# Design review: a nanobody against a DUF2019 domain protein

The nanobody covered a mostly helical surface of a DUF2019 domain-containing protein from Eubacteriales. The site combined a polar and aromatic stretch near the N-terminus, a hydrophobic patch edged with lysines, and the C-terminal tail. All structures and outcomes here were computed predictions, and none was measured in a laboratory.

Target sequence: MKDISKIIEDYRNSAVNHWKASCEGDHKTANKYYSRLTKIYKLFLGNREILESVLPQLINDNDYAVQTWASAHSLGLGFMKDEAESRLLFISNLPANEAPSFEAKMTLKVWKDKGTLTF

Starting nanobody: QVQLQESGGGLVQAGGSLRLSCAASGRFFEIYSVGWFRQAPGTEREFVAAILRDDGSTYYADSVKGRFTISIDKAKNTVYLQMNSLKPEDTAVYYCAASRSDLILGRIDYWGQGTQVTVSS

Predicted complex (target, then binder):
Amino acid sequence: MKDISKIIEDYRNSAVNHWKASCEGDHKTANKYYSRLTKIYKLFLGNREILESVLPQLINDNDYAVQTWASAHSLGLGFMKDEAESRLLFISNLPANEAPSFEAKMTLKVWKDKGTLTF
Amino acid sequence: QVQLQESGGGLVQAGGSLRLSCAASGRFFEIYSVGWFRQAPGTEREFVAAILRDDGSTYYADSVKGRFTISIDKAKNTVYLQMNSLKPEDTAVYYCAASRSDLILGRIDYWGQGTQVTVSS
Repeated sequence: MKDISKIIEDYRNSAVNHWKASCEGDHKTANKYYSRLTKIYKLFLGNREILESVLPQLINDNDYAVQTWASAHSLGLGFMKDEAESRLLFISNLPANEAPSFEAKMTLKVWKDKGTLTF
Repeated sequence: QVQLQESGGGLVQAGGSLRLSCAASGRFFEIYSVGWFRQAPGTEREFVAAILRDDGSTYYADSVKGRFTISIDKAKNTVYLQMNSLKPEDTAVYYCAASRSDLILGRIDYWGQGTQVTVSS
């Protein structure tokens, strides 16, 4: 049985490091953390109880990279969709050097155009 | 596998135009999005523009919106970046990038070699 606290910490760490690596142009590291986030997403797909115990806290995290990833995953899972859309819209209007505003904007665009997200 | 070959860089006066090309070979049908990034000396690589292969939807960084146009020729598996009204701040190495993920360029699977664009005042 996986520890909920460890899942939350792994998610936070992976989202923060994905953003940092992306900003530095370190694509191998960014893709590594993308893959870790995708593994956690698949865990949410397979276990609704884990999803409901983890994602609400992550959507409301203090870090904008965490909020962005958690909101994108929430949309893909059909969970807390209104909150996730509002969060992504807010982040999309922040300065690009303070938040992953481009990623939030493009996530919203794909979501509105297609009604699904794939990770 | 996909291989990306860039061309079209060079030296141009401020206010001028260039068109960059990114020719893709191999399994291009696996690619969801293609885009351009740029990196000036002493800075981090930054997003410029992206296009979705299937429906042609386009996305731009705020700094280039209205001046740059990304397009795709599916018959040639080639993505173009038309750069108009160039400024010295656009001076950078421009990289073509491709992703198999529909989270647009959030995962970059393939990179081109880069082509230098230099805008003189």

Numbering is sequential along each chain and follows no antibody scheme. Residues belong to the nanobody unless marked as the target's.

## CDR3 and CDR2 across the site

The S101->P + R107->E variant changed CDR3, where S101 had hydrogen-bonded to target Y34, and R107 had rested on that ring and bonded to target S35. Predicted binding was lower than for the starting design. The new residues could not be placed reliably. Both edits removed hydrogen-bond donors, so either could have been responsible.

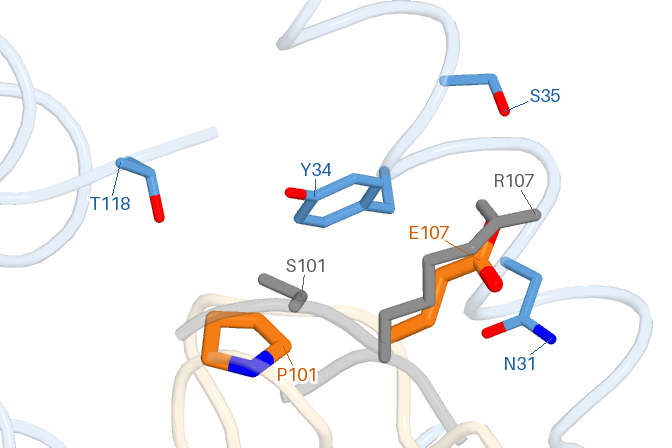
S101->P + R107->E near target N31, Y34, S35 and T118, with old side chains gray, new ones orange and target residues blue. Each close-up shows one of several predicted models, with close polar atoms joined by dashes; the text goes by what most predictions agree on, which may be fewer bonds.

Y59->W + D102->G replaced a CDR2 tyrosine lying against target M106 and K109, and a CDR3 aspartate bonded to the backbone of target T118. The variant was expected to bind on par with the start and was not kept. W59 held both contacts, G102 made no stable contact, and I104 lost target M106. Another aromatic ring seemed acceptable at 59.

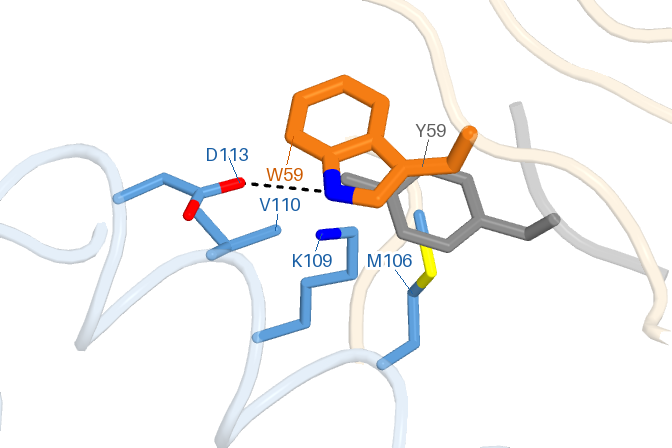
Y59->W beside target M106, K109, V110 and D113.

L52->P + S57->G altered CDR2, where L52 had leaned on target K114 and S57 had grazed target D113. With these edits made, the modelled interaction was preserved, and the start remained the best design so far. P52 only brushed target V110, and G57 had no lasting partner. The salt bridge to target K114 passed from D55 to D102, while I104 gained target L117 and F119, perhaps offsetting the losses.

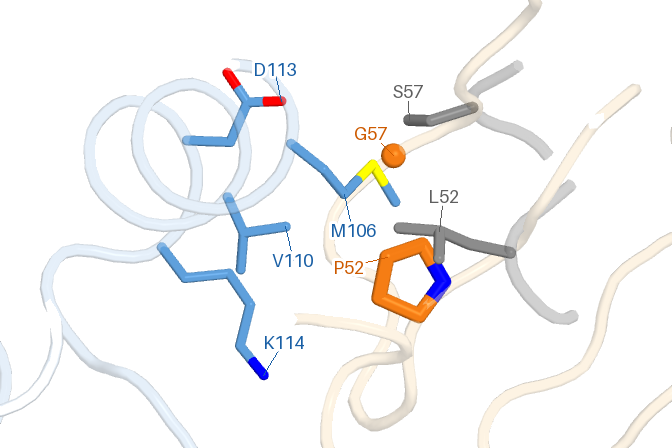
L52->P + S57->G beside target V110, D113 and K114.

## The middle of CDR3

R107->G removed the side chain that met target Y34 and S35. For this edit, computed binding was lower. The resulting geometry was uncertain, but glycine presumably could replace neither the packing nor the hydrogen bond.

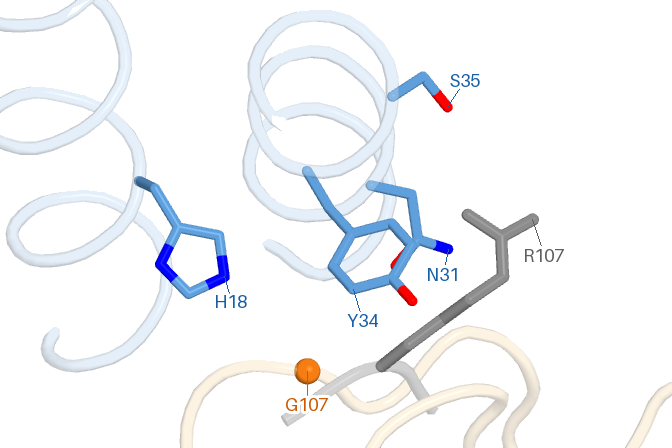
R107->G near target N31, Y34 and S35.

R107->T offered the same target pair, Y34 and S35, a short polar side chain. This variant was predicted to bind more weakly than the start. No dependable placement emerged. Threonine can form hydrogen bonds, but it probably lacked arginine's reach.

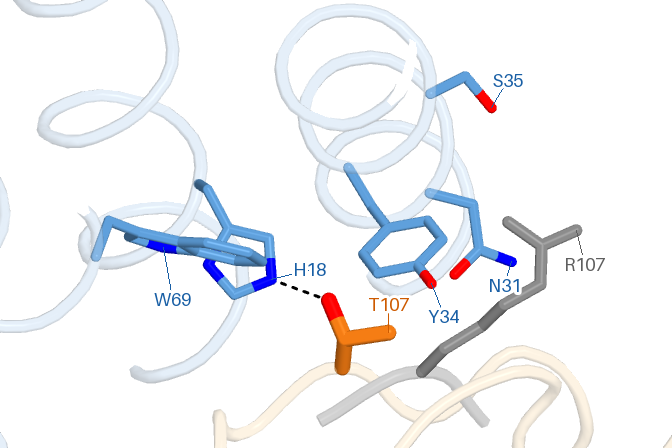
R107->T with target N31, Y34, S35 and W69.

L103->S changed a leucine that had no consistent contact with the target. Once the edit was made, the modelled interaction was undermined. The serine's position was unclear, and direct contacts did not explain the loss. Leucine may have helped to shape the loop.

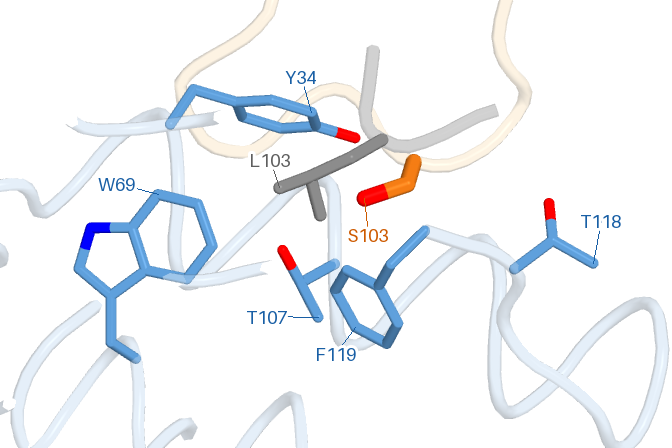
L103->S near target Y34, W69, T107 and F119.

L103->D put a negative charge in place of that same unpartnered leucine. Predicted binding was lower. Again the model did not settle on an arrangement, though the two polar replacements together suggested a need for hydrophobic bulk here.

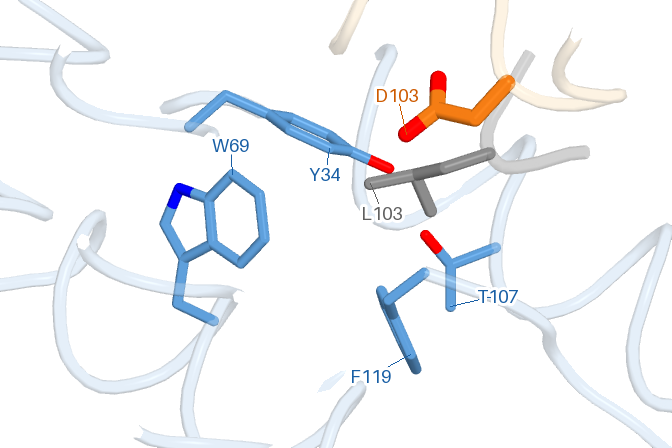
L103->D laid onto the earlier design's pose, near target Y34, W69, T107 and F119.

## Contacts along the target's helices

Y59->D + G106->V replaced the ring against target M106 and K109, along with a CDR3 glycine that skimmed target H18 and Y34. The variant was expected to bind more weakly than the start. Neither new residue was placed with confidence. Lost packing or a crowded loop could each have accounted for the decline.

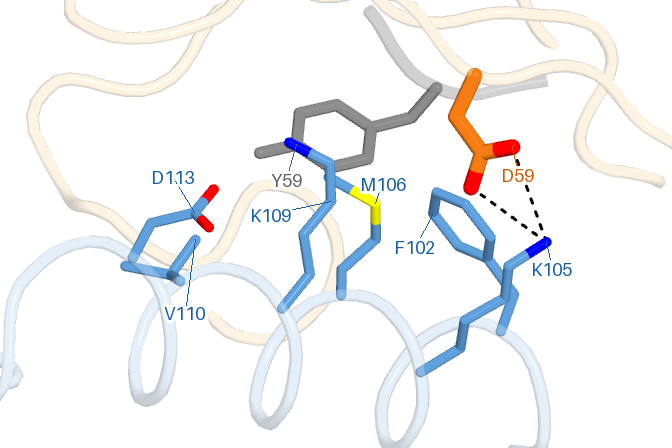
Y59->D near target K105, M106, K109 and D113.

Y59->S edited the tyrosine alone, removing its ring from target M106 and K109. With this edit, the computed interaction weakened. The new contacts were unresolved, but a small hydroxyl side chain apparently could not stand in for an aromatic surface against methionine and the hydrocarbon part of lysine.

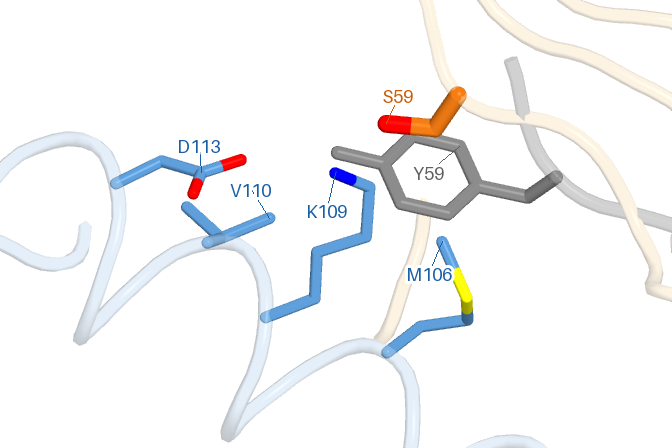
Y59->S beside target M106, K109, V110 and D113.

R107->D reversed the charge of the residue facing target Y34 and S35. Modelled binding was lower. No trustworthy pose resulted. Aspartate is short and cannot donate hydrogen bonds as arginine does, which likely mattered beside these uncharged partners.

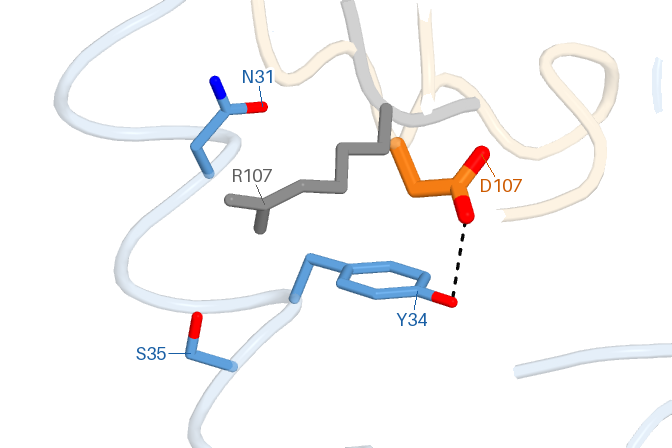
R107->D near target N31, Y34 and S35.

## Around target K114 and the tail

Y32->P replaced a CDR1 tyrosine in glancing contact with target K114. The variant was predicted to bind about as well as the start and was set aside. P32 made no persistent contact, suggesting that the original touch had contributed little.

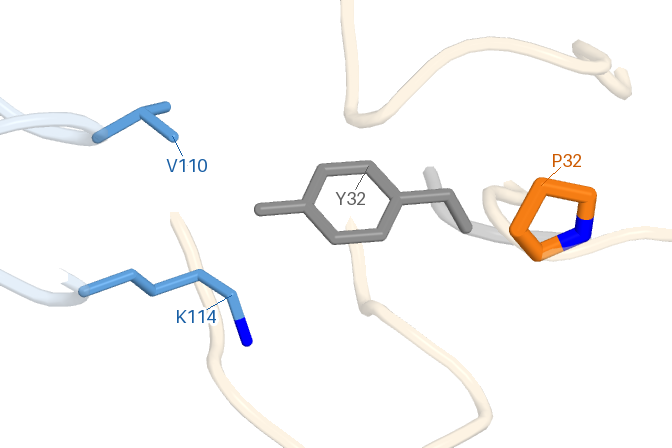
Y32->P near target V110 and K114.

S57->H + S101->Q enlarged two serines, the first just reaching target D113 and the second hydrogen-bonded to target Y34. Once both edits were made, the modelled interaction was probably undermined. The placement of both residues was doubtful. Crowding was plausible, but could not be assigned to either edit.

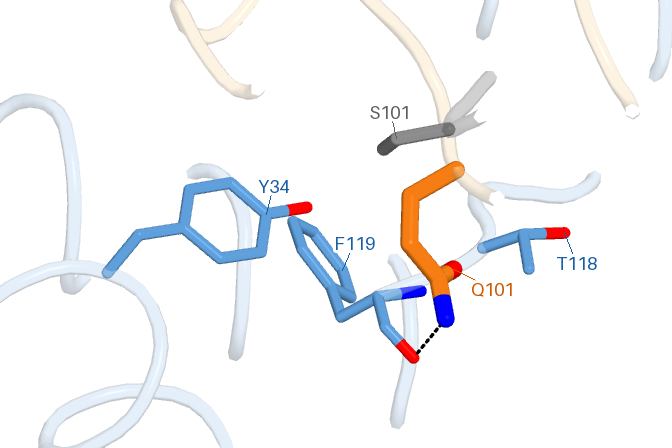
S101->Q near target Y34, T118 and F119.

L52->R put a positive charge where leucine had rested against target K114. Predicted binding held steady, and the edit was not kept. R52 sat close to that like-charged lysine, and the hydrogen bonds from S101 to target Y34 and from R107 to target S35 disappeared. The contacts did not explain why this cost so little.

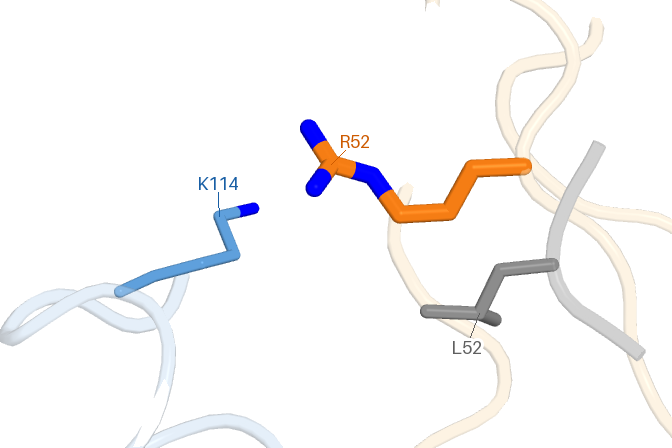
L52->R beside target K114.

L52->Y exchanged the same leucine against target K114 for an aromatic residue. The variant was expected to bind more strongly than the start and became the best design so far. Y52 also lay against target K114. With the partner unchanged, the reason was uncertain, though a broad ring may have covered the lysine's hydrocarbon stem better.

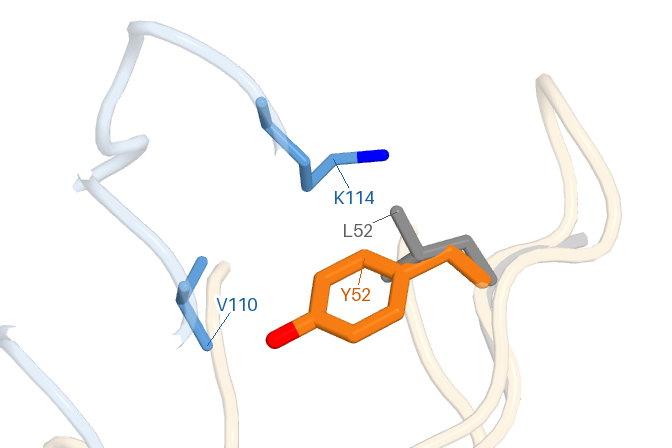
L52->Y near target V110 and K114, with the old binder laid onto the new pose.

## CDR3 between the polar stretch and the hydrophobic patch

L105->R + I108->V was made on the Y52 design. L105 had nestled against target T107 and F119, and the I108 backbone had bonded to target N31. With these edits, the predicted interaction strengthened, and both were carried forward.

R105 lay along target E103 and F119 and hydrogen-bonded to the backbone of target T118, while its own backbone bonded to target H18. V108 kept the bond to target N31, and R107 gained packing against that residue and a bond to its backbone. Y52 lost target K114, and S101 lost target T118 and F119. Arginine may have combined leucine-like packing with a useful polar tip, but neither edit was tested alone.

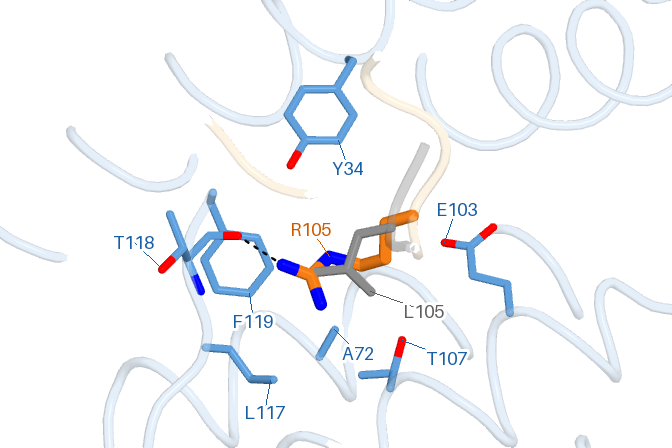
L105->R among target E103, T107, T118 and F119.

R107->K kept the charge of an arginine that now packed against target N31 and Y34 and bonded to target S35 and the target N31 backbone. Computed binding was lower than for the best design so far. K107 retained the packing but neither hydrogen bond, while Y52 regained target K114. The guanidinium group therefore seemed to supply something that charge and length did not.

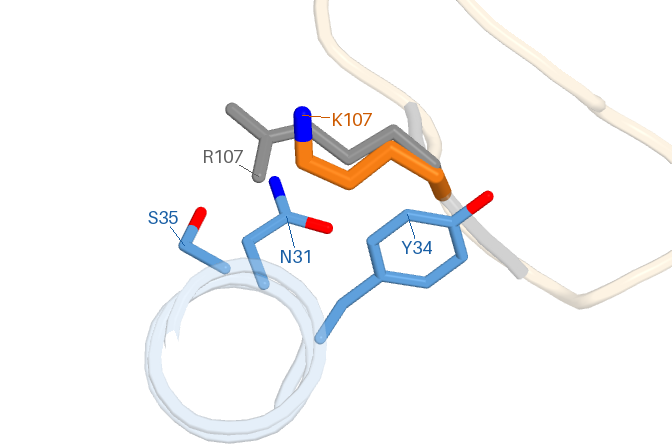
R107->K beside target N31, Y34 and S35.

R107->E placed an acid in that same network with target N31, Y34 and S35. The variant was predicted to bind far more weakly than the best design so far. Its contacts could not be established. Glutamate presumably forfeited arginine's hydrogen bonds, as lysine had, and its negative charge may also have suited the target's tyrosine ring poorly.

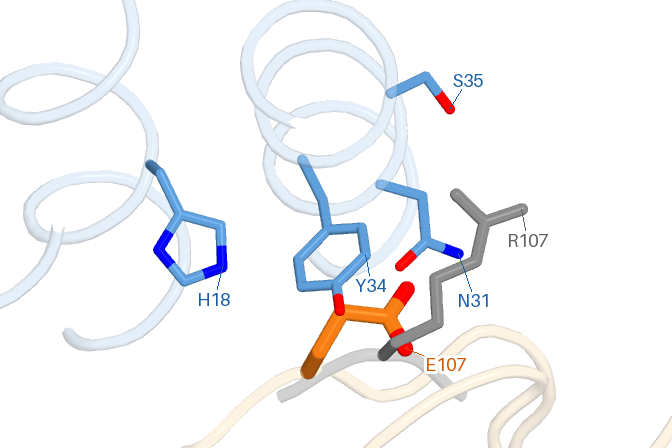
R107->E near target H18, N31, Y34 and S35.

R105->P replaced the arginine that engaged target H18, E103, T118 and F119. Once this edit was made, the modelled interaction was severely undermined. The nanobody shifted, and P105 settled against target F102 and M106. Y32 lost a hydrogen bond to target T118, D54 a salt bridge to target K114, and Y59 a hydrogen bond to target D113. New packing by F47, Y52 and S101 evidently did not compensate. Proline restricts the backbone and lacks an amide hydrogen, so it probably distorted the loop.

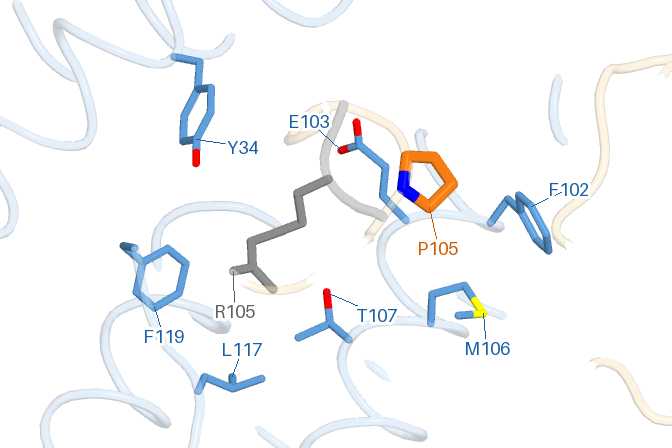
R105->P among target F102, E103, M106 and F119.

I104->L moved the branch point of a side chain that touched target M106. Predicted binding was much higher, and the edit was kept. L104 reached target F102 as well as M106, while Y59 gave up its contact with that methionine. Leucine's shape likely fitted the hydrophobic patch more closely at the same size.

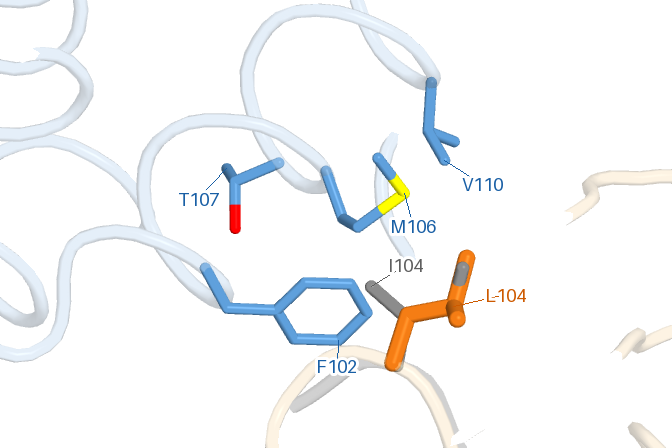
I104->L beside target F102, M106, T107 and V110.

## The whole interface

The best design overall carried L52->Y + I104->L + L105->R + I108->V. Its interface was modelled confidently, and its predicted binding was far stronger than that of the start.

Final nanobody: QVQLQESGGGLVQAGGSLRLSCAASGRFFEIYSVGWFRQAPGTEREFVAAIYRDDGSTYYADSVKGRFTISIDKAKNTVYLQMNSLKPEDTAVYYCAASRSDLLRGRVDYWGQGTQVTVSS

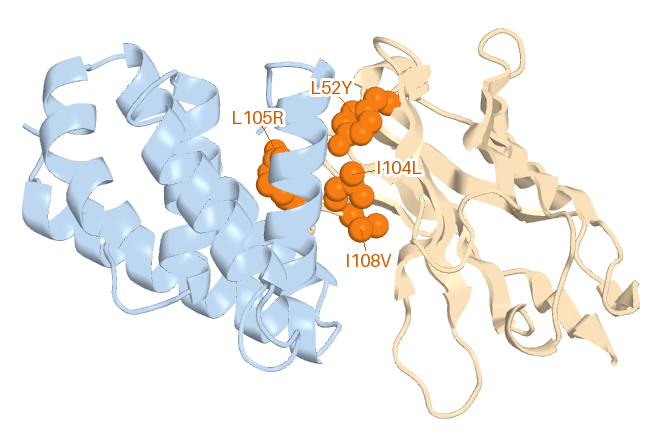
The final complex, with the target pale blue, the nanobody pale orange and side chains that differ from the start as orange spheres.

The predictions favored an interface centred on CDR3, with leucine at 104 against target F102 and M106, and arginine at 107 against target N31, Y34 and S35. They also favored R105 reaching the target's tail, though its benefit was seen only together with V108. The backbone at 105, 106 and 108 tied the loop to target H18 and N31.

In CDR2, they favored an aromatic ring at 59 and tyrosine at the otherwise tolerant position 52. D54 and D55 paired with target K114, and framework D62 with target K105, although these acids were never edited.

The predictions argued against polar residues at 103, small polar residues at 59, proline at 105, and every tested replacement for R107, even lysine.